Side-chain substitutions in a minibinder against an Imperialibacter ferredoxin subunit

A phenylalanine on a loop, next to a proline, is the most distinctive residue of this site on the target, the Imperialibacter ferredoxin subunit of a nitrite reductase or ring-hydroxylating dioxygenase. The binder was a helical protein of 84 residues. Every structure and outcome described here was computed, and none was measured.

Target sequence: MQWYKVFSSEQAMQNSLTMNKPVKLTAGGKTLCLVMTPKGVFAFHDACPHMRFPLHQGRVNPFGEIVCALHTYRFNMETGEEAEQRGGDLDCCPLEWREDGLYVGVA

Starting binder sequence: MSRELLETLLRALDRRRRHPETPMAELLEPLFDVHAAVMAMGPRGAEGMEILEQAWNAVQSIGGETRRALDEAEERVRRALRRL

Backbone model:
């Protein structure tokens, strides 16, 4: 697993992200989705497990789930679990606050 | 929560009931707009968030309980409208 710095501070993150608005991020040659929510910040691989639609084009619902824009599949961003357990789950990436910023782990 | 936002929820619930063939993404679009507006209200949006969550669950419901969920969510929204 390789670790990549995404932001140099919490303030830098809050200046760059909009609450509940997913963004695309490239780290380690992988395309990731990053989302800041009231419950925390989450990262996962951008391809939706169902049909690989880009999850950064989706939206966060009031329940704190990422919703894929194509077929409205809902995923828990903490566990990766799809709400109705119809198939694949999110491939979540760990996030780690360090003294010098926020890092994402990519396998 | 404003009258406009509550009426938006009523329209979404009604559309789900009368036009069940509507793609879910289309049904949810106005609910995402309400979500953004309620989030912008901060702590004052707490009741609005509860109402939105109930309406959202009703719109996304499947199976035999869909009509009941829609009825309950509609009543919750109409009760909020009467208090304005």
């Amino acid at each position: 697993m390789q670790w990549y710095k995404v932001f140099s501070s919490e303030q830098a993150m809050q200046n760059s992200l909009t609450m509940n608005k997913p963004v695309k991020l490239t780290a380690g040659g992988k395309t990731l989705c990053l989302v800041m929510t009231p419950k925390g910040v989450f990262a996962f691989h951008d391809a939706c497990p169902h049909m690989r639609f880009p999850l950064h084009q989706g939206r966060v619902n009031p329940f704190g789930e990422i919703v894929c824009a194509l077929h409205t599949y809902r995923f828990n961003m903490e566990t990766g679990e799809e709400a109705e357990q119809r198939g694949g789950d999110l491939d979540c990436c760990p996030l780690e606050w360090r003294e010098d910023g926020l890092y994402v782990g990519v396998a | 929560m404003s009258r406009e936002l509550l009426e938006t929820l009523l329209r979404a619930l009604d559309r789900r009931r009368r036009h069940p063939e509507t793609p879910m993404a289309e049904l949810l679009e106005p609910l995402f707009d309400v979500h953004a507006a309620v989030m912008a209200m901060g702590p004052r949006g707490a009741e609005g968030m509860e109402i939105l969550e109930q309406a959202w669950n009703a719109v996304q419901s499947i199976g035999g309980e869909t009509r009941r969920a829609l009825d309950e969510a509609e009543e919750r929204v109409r009760r909020a409208l009467r208090r304005l």

The starting binder met the target with two helices. On helix 2, Met24 and Leu28 rested against target Thr72, Glu29 formed a salt bridge with target Arg59, and Phe32 lay across target Arg59, Asn61 and Val67. Binder His35 hydrogen-bonded to the backbone of target Val60 and touched target Asn61 and Pro62. On helix 3, Leu52 met target Pro62, Glu53 and Asn57 met target Phe63, and Trp56 covered target Asn61, Pro62 and Phe63. This design was the initial running best, and each candidate was made by substitution in the running best of the time.

The first candidate changed phenylalanine 32 to leucine. In silico, its affinity declined relative to the running best. The ring had spanned three strand residues of the target, and without it the binder could not be placed reliably. Leucine is hydrophobic but smaller and not flat, so hydrophobicity alone was apparently insufficient.

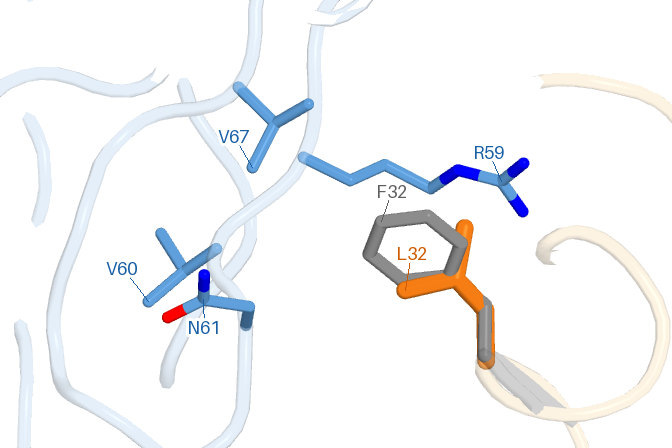
Phenylalanine 32 to leucine, overlaid on the earlier pose, with the old side chain in gray, the new one in orange, and target Arg59, Val60, Asn61 and Val67 in blue. Only one of the repeated predictions is pictured each time, with dashes for its possible hydrogen bonds; the description keeps to bonds found in a majority of the models.

The candidate combining phenylalanine 32 to isoleucine with asparagine 57 to valine looked, in prediction, like a worse binder than the running best. It gave no dependable bound structure. Both new residues branch at the beta carbon, which is not ideal in a helix, but their effects could not be separated.

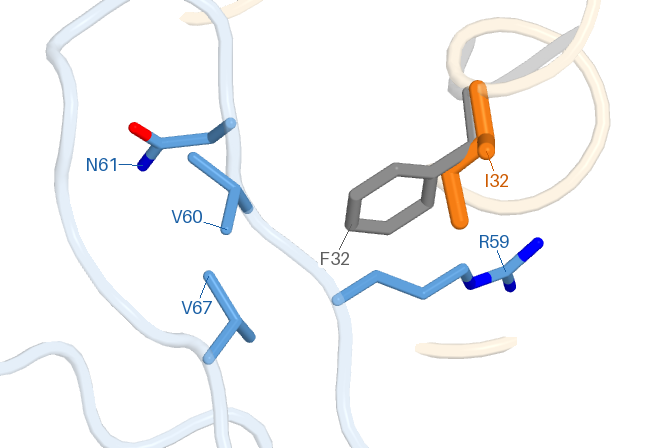
Phenylalanine 32 to isoleucine, overlaid on the earlier pose beside target Arg59, Val60, Asn61 and Val67.

For phenylalanine 32 to lysine, the short version of the prediction was likely worse binding. The position of the binder was uncertain. Lysine lacks the broad face of a ring and would bring a positive charge near target Arg59, either of which may have hurt.

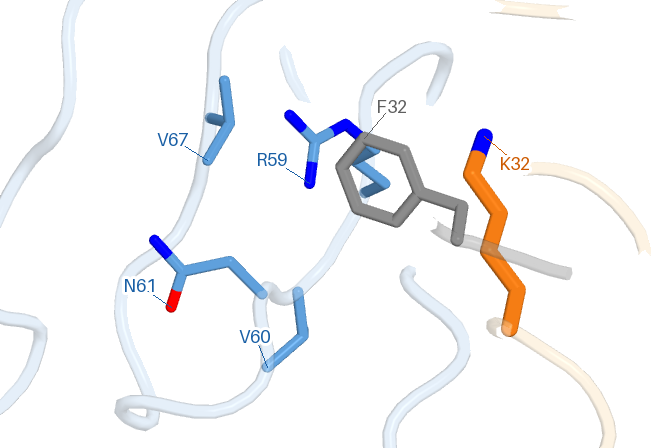
Phenylalanine 32 to lysine, with target Arg59, Val60, Asn61 and Val67.

Changing isoleucine 62 to lysine in the running best seemed favorable to predicted binding. The isoleucine, on a binder loop, had made no consistent contact with the target, whereas the lysine formed a salt bridge with target Glu84. It also came near the like charge of target Arg86, but the attraction presumably outweighed that repulsion. This candidate became the running best.

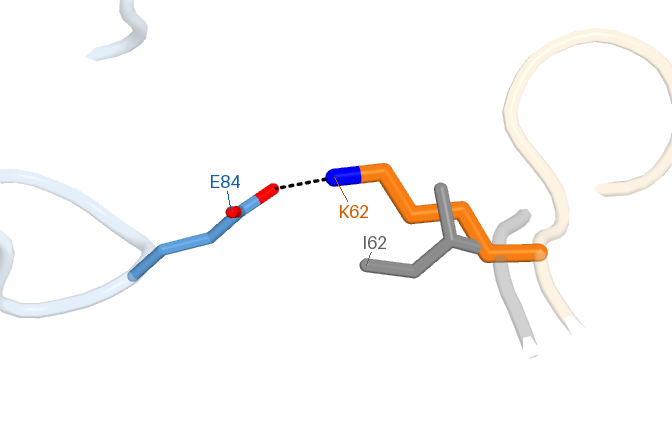
Isoleucine 62 to lysine, with target Glu84.

Following methionine 39 to valine and glutamate 53 to phenylalanine, the binder was expected to bind far less tightly. Binder Met39, on helix 2, had only grazed target Met19, Asn20 and Pro38, while Glu53 had lain against target Phe63. No trustworthy complex emerged to show which substitution did the harm, and neither was kept.

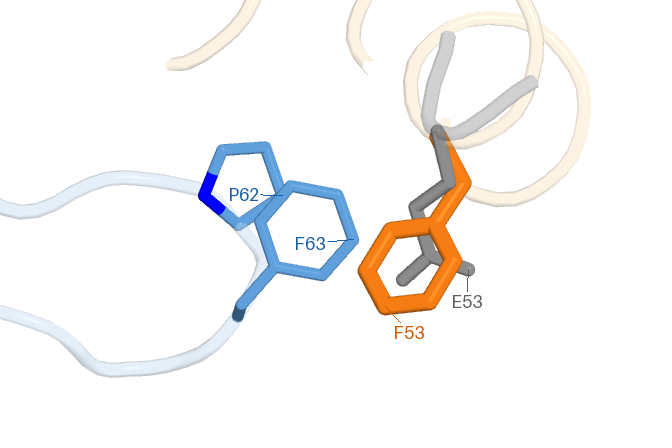
Glutamate 53 to phenylalanine, with target Pro62 and Phe63.

The computed binding call for glutamate 53 to methionine was a large gain. Glutamate had touched only target Phe63, while methionine lay against both Pro62 and Phe63. A flexible, nonpolar side chain probably suited these two rings better than a carboxylate, which is costly to shield from water. Met53 joined Lys62 in the running best.

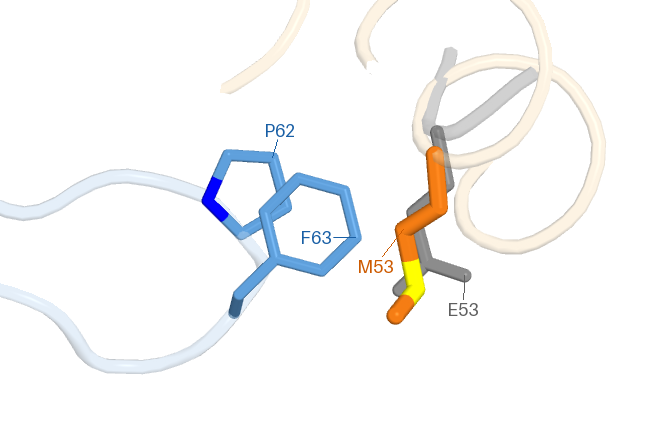
Glutamate 53 to methionine, with target Pro62 and Phe63.

The next candidate paired asparagine 57 to arginine with glutamine 60 to tyrosine, both on helix 3. Its affinity in silico improved over the running best. Arg57 kept the contact with target Phe63, and Tyr60 settled against target Arg74, which the glutamine had only brushed. Each pairing put an arginine beside an aromatic ring, often a favorable arrangement, though neither substitution was tested alone. Elsewhere, binder Leu52 eased away from target Pro62, and binder Lys62 was no longer near target Arg86. Both substitutions were carried forward.

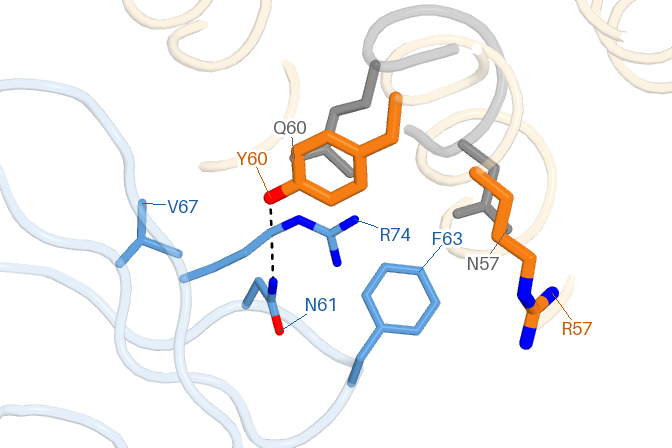
Glutamine 60 to tyrosine and asparagine 57 to arginine, with target Asn61, Phe63, Val67 and Arg74.

With phenylalanine 32 to glutamine and methionine 39 to lysine, the modelled candidate looked like a far worse binder than the running best. Two nonpolar side chains on helix 2 became polar, and no clear binding mode remained. The earlier single substitutions at position 32 made the missing ring a plausible cause, but Lys39 may have contributed.

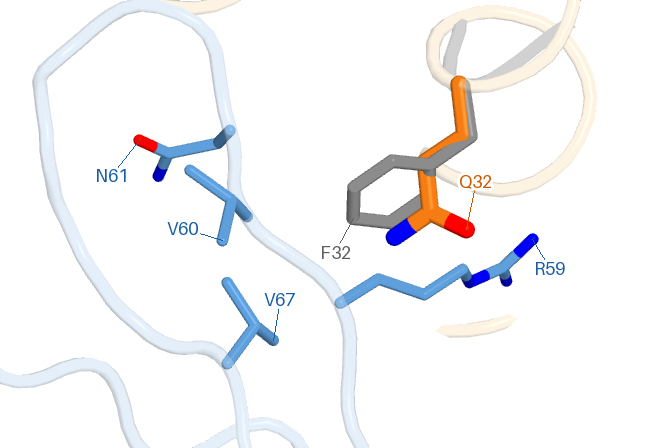
Phenylalanine 32 to glutamine, overlaid on the earlier pose beside target Arg59, Val60, Asn61 and Val67.

In short, the prediction for phenylalanine 32 to arginine was likely much worse binding. The complex could not be modelled with any certainty. Arginine has a flat end group, but its charge was probably a poor match for target Arg59 and the nonpolar Val67, both of which the ring had covered.

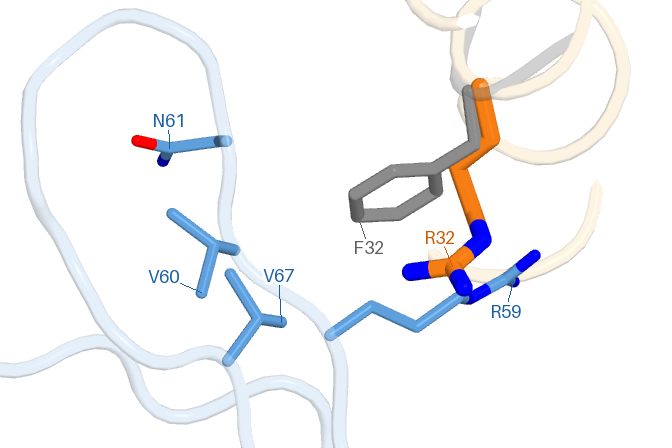
Phenylalanine 32 to arginine, overlaid on the earlier pose beside target Arg59, Val60, Asn61 and Val67.

Placed together in the running best, alanine 25 to leucine and lysine 62 to arginine seemed unfavorable to predicted binding. On helix 2, Leu25 pressed against target Thr72, which alanine had scarcely reached, but binder Leu28 lost its own contact with that threonine. Arg62 preserved the salt bridge to target Glu84. One contact had thus replaced another, which did not clearly explain the decline, and the pair was dropped.

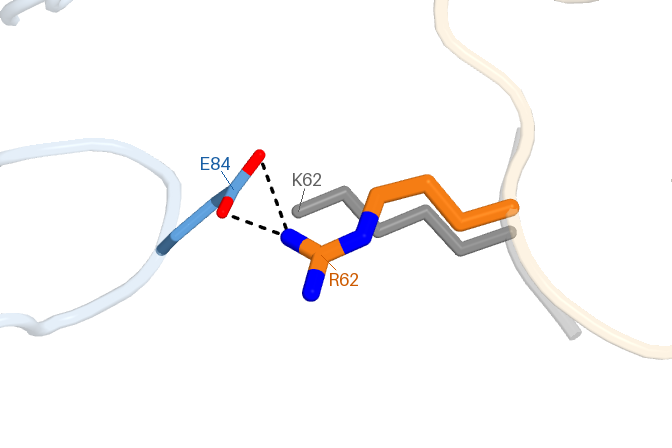
Lysine 62 to arginine, with target Glu84.

After phenylalanine 32 to proline, the binder was predicted to hold the target far less tightly. No reliable placement was found. Besides removing the ring that had lain on the target strands, proline cannot donate a backbone hydrogen bond and may have distorted helix 2.

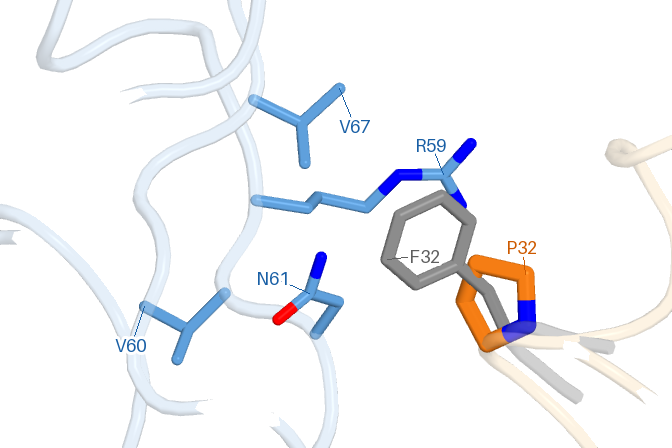
Phenylalanine 32 to proline, overlaid on the earlier pose beside target Arg59, Val60, Asn61 and Val67.

For leucine 52 to phenylalanine, the computed binding call was a large loss. By then the leucine made only light contact with target Pro62, and the candidate had no well-defined complex. So slight a contact did not account for the result, although the larger ring may have crowded the interface or the binder's own helices.

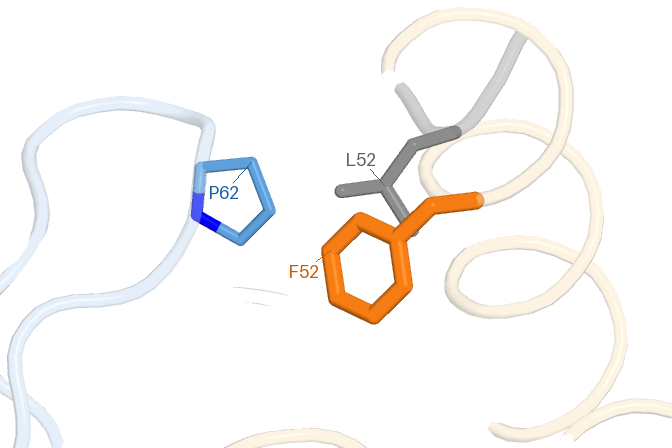
Leucine 52 to phenylalanine, with target Pro62.

In silico, changing methionine 53 to phenylalanine lowered affinity relative to the running best. The ring touched target Pro62 and Phe63 as methionine had, so the contacts alone offered no explanation. A flexible chain may have fitted this loop more closely than a rigid ring could. Met53 stayed.

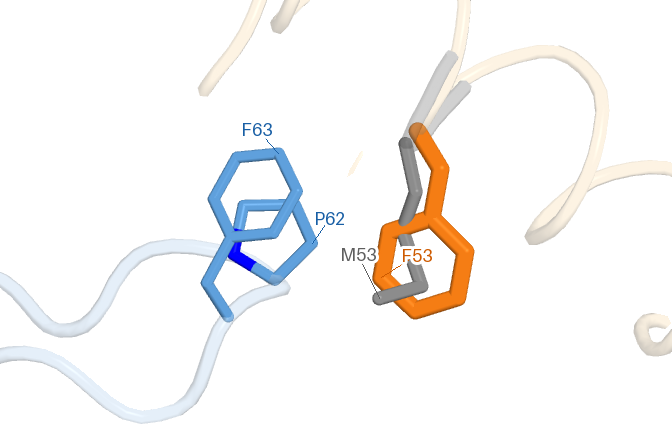
Methionine 53 to phenylalanine, with target Pro62 and Phe63.

The glutamate 29 to tyrosine candidate looked like a worse binder than the running best in the prediction. The salt bridge to target Arg59 gave way to glancing contacts with target Arg59 and Ala69. Binder Phe32 gained a contact with target Val60, but this apparently did not make up for the lost charge pair.

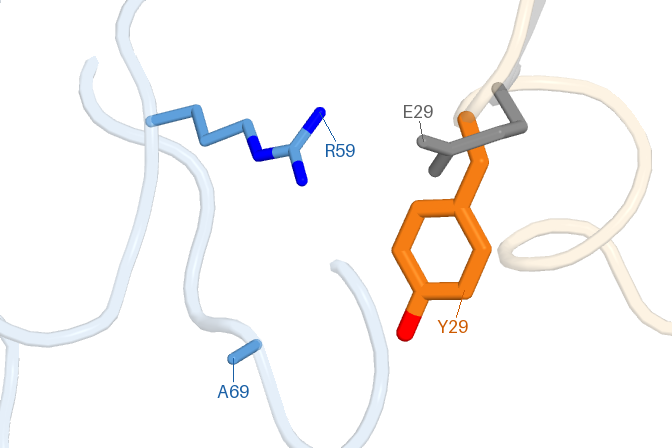
Glutamate 29 to tyrosine, with target Arg59 and Ala69.

The short version for leucine 52 to valine was likely no change in predicted binding. Valine skimmed target Pro62 much as leucine had. Taken with the phenylalanine result, this suggested that the position tolerated a smaller side chain more readily than a larger one. The running best kept Leu52.

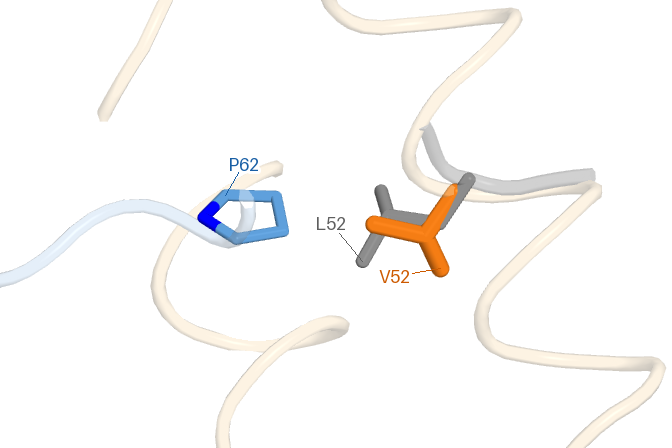
Leucine 52 to valine, with target Pro62.

Introducing phenylalanine 32 to leucine together with leucine 52 to phenylalanine seemed strongly unfavorable to modelled binding. The binder took up no convincing position on the target. Each substitution had been unfavorable alone, and there was no sign that more bulk on helix 3 could compensate for less on helix 2.

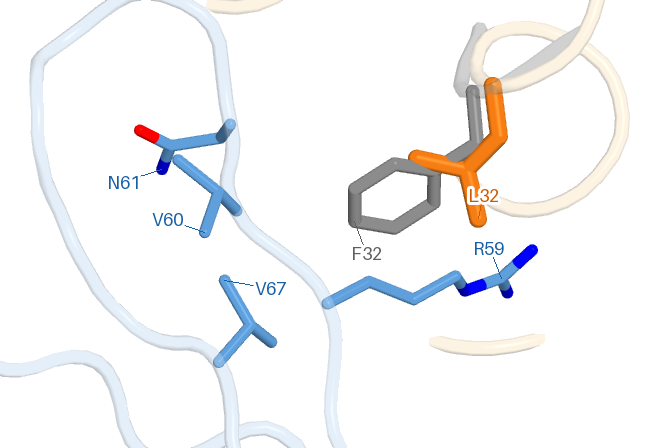
Phenylalanine 32 to leucine, overlaid on the earlier pose beside target Arg59, Val60, Asn61 and Val67.

Following alanine 37 to glycine, the binder was expected to bind about as tightly as the running best. Neither residue made a lasting contact with the target from this spot on helix 2. Glycine tends to destabilize helices, but no such cost was evident here. Ala37 was retained.

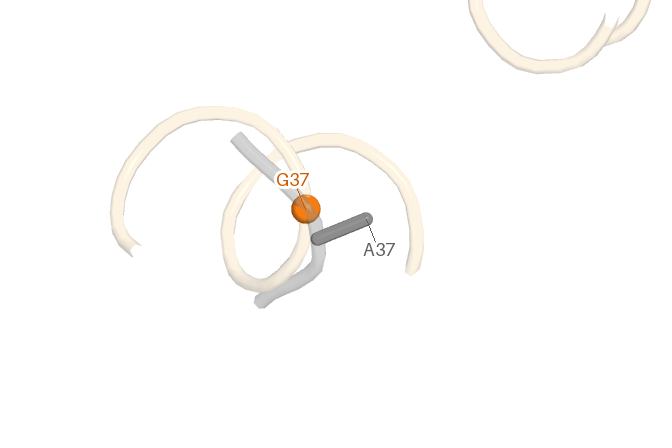
Alanine 37 to glycine, with no target residue near enough to be drawn.

The best design overall carried glutamate 53 to methionine, asparagine 57 to arginine, glutamine 60 to tyrosine and isoleucine 62 to lysine. It was predicted to bind far better than the starting binder, and its interface was modelled with confidence.

Final binder sequence: MSRELLETLLRALDRRRRHPETPMAELLEPLFDVHAAVMAMGPRGAEGMEILMQAWRAVYSKGGETRRALDEAEERVRRALRRL

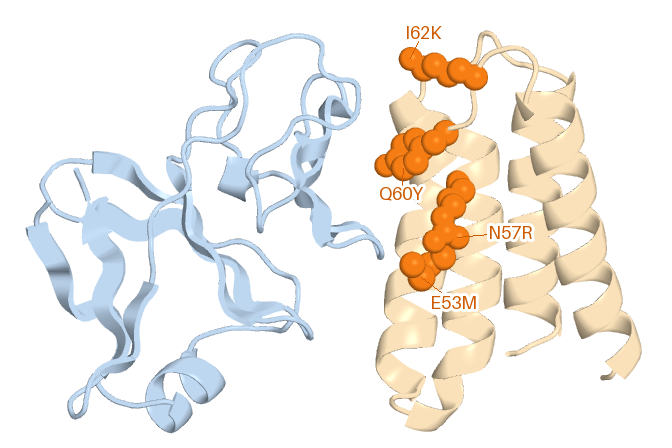
The whole final complex, with the target in pale blue, the binder in pale orange and the side chains that differ from the start as orange spheres.

On binder helix 2, the predictions favored phenylalanine at position 32, lying across target Arg59, Asn61 and Val67, and an acidic side chain at 29 to pair with target Arg59. Further along the binder, they favored a flexible, nonpolar methionine at 53 against target Pro62 and Phe63, and a lysine at 62 within reach of target Glu84. Arginine at 57 and tyrosine at 60, facing target Phe63 and Arg74 respectively, were favored as a pair. Binder Leu28, His35 and Trp56 also carried the modelled interface, though no alternatives to them were tried.

The predictions disfavored every replacement tried for binder Phe32, whether aliphatic, polar, positively charged or proline, although isoleucine and glutamine were seen only alongside another substitution. They also argued against tyrosine at 29, glutamate or phenylalanine at 53, and phenylalanine at 52, where a modest aliphatic side chain such as leucine or valine was enough.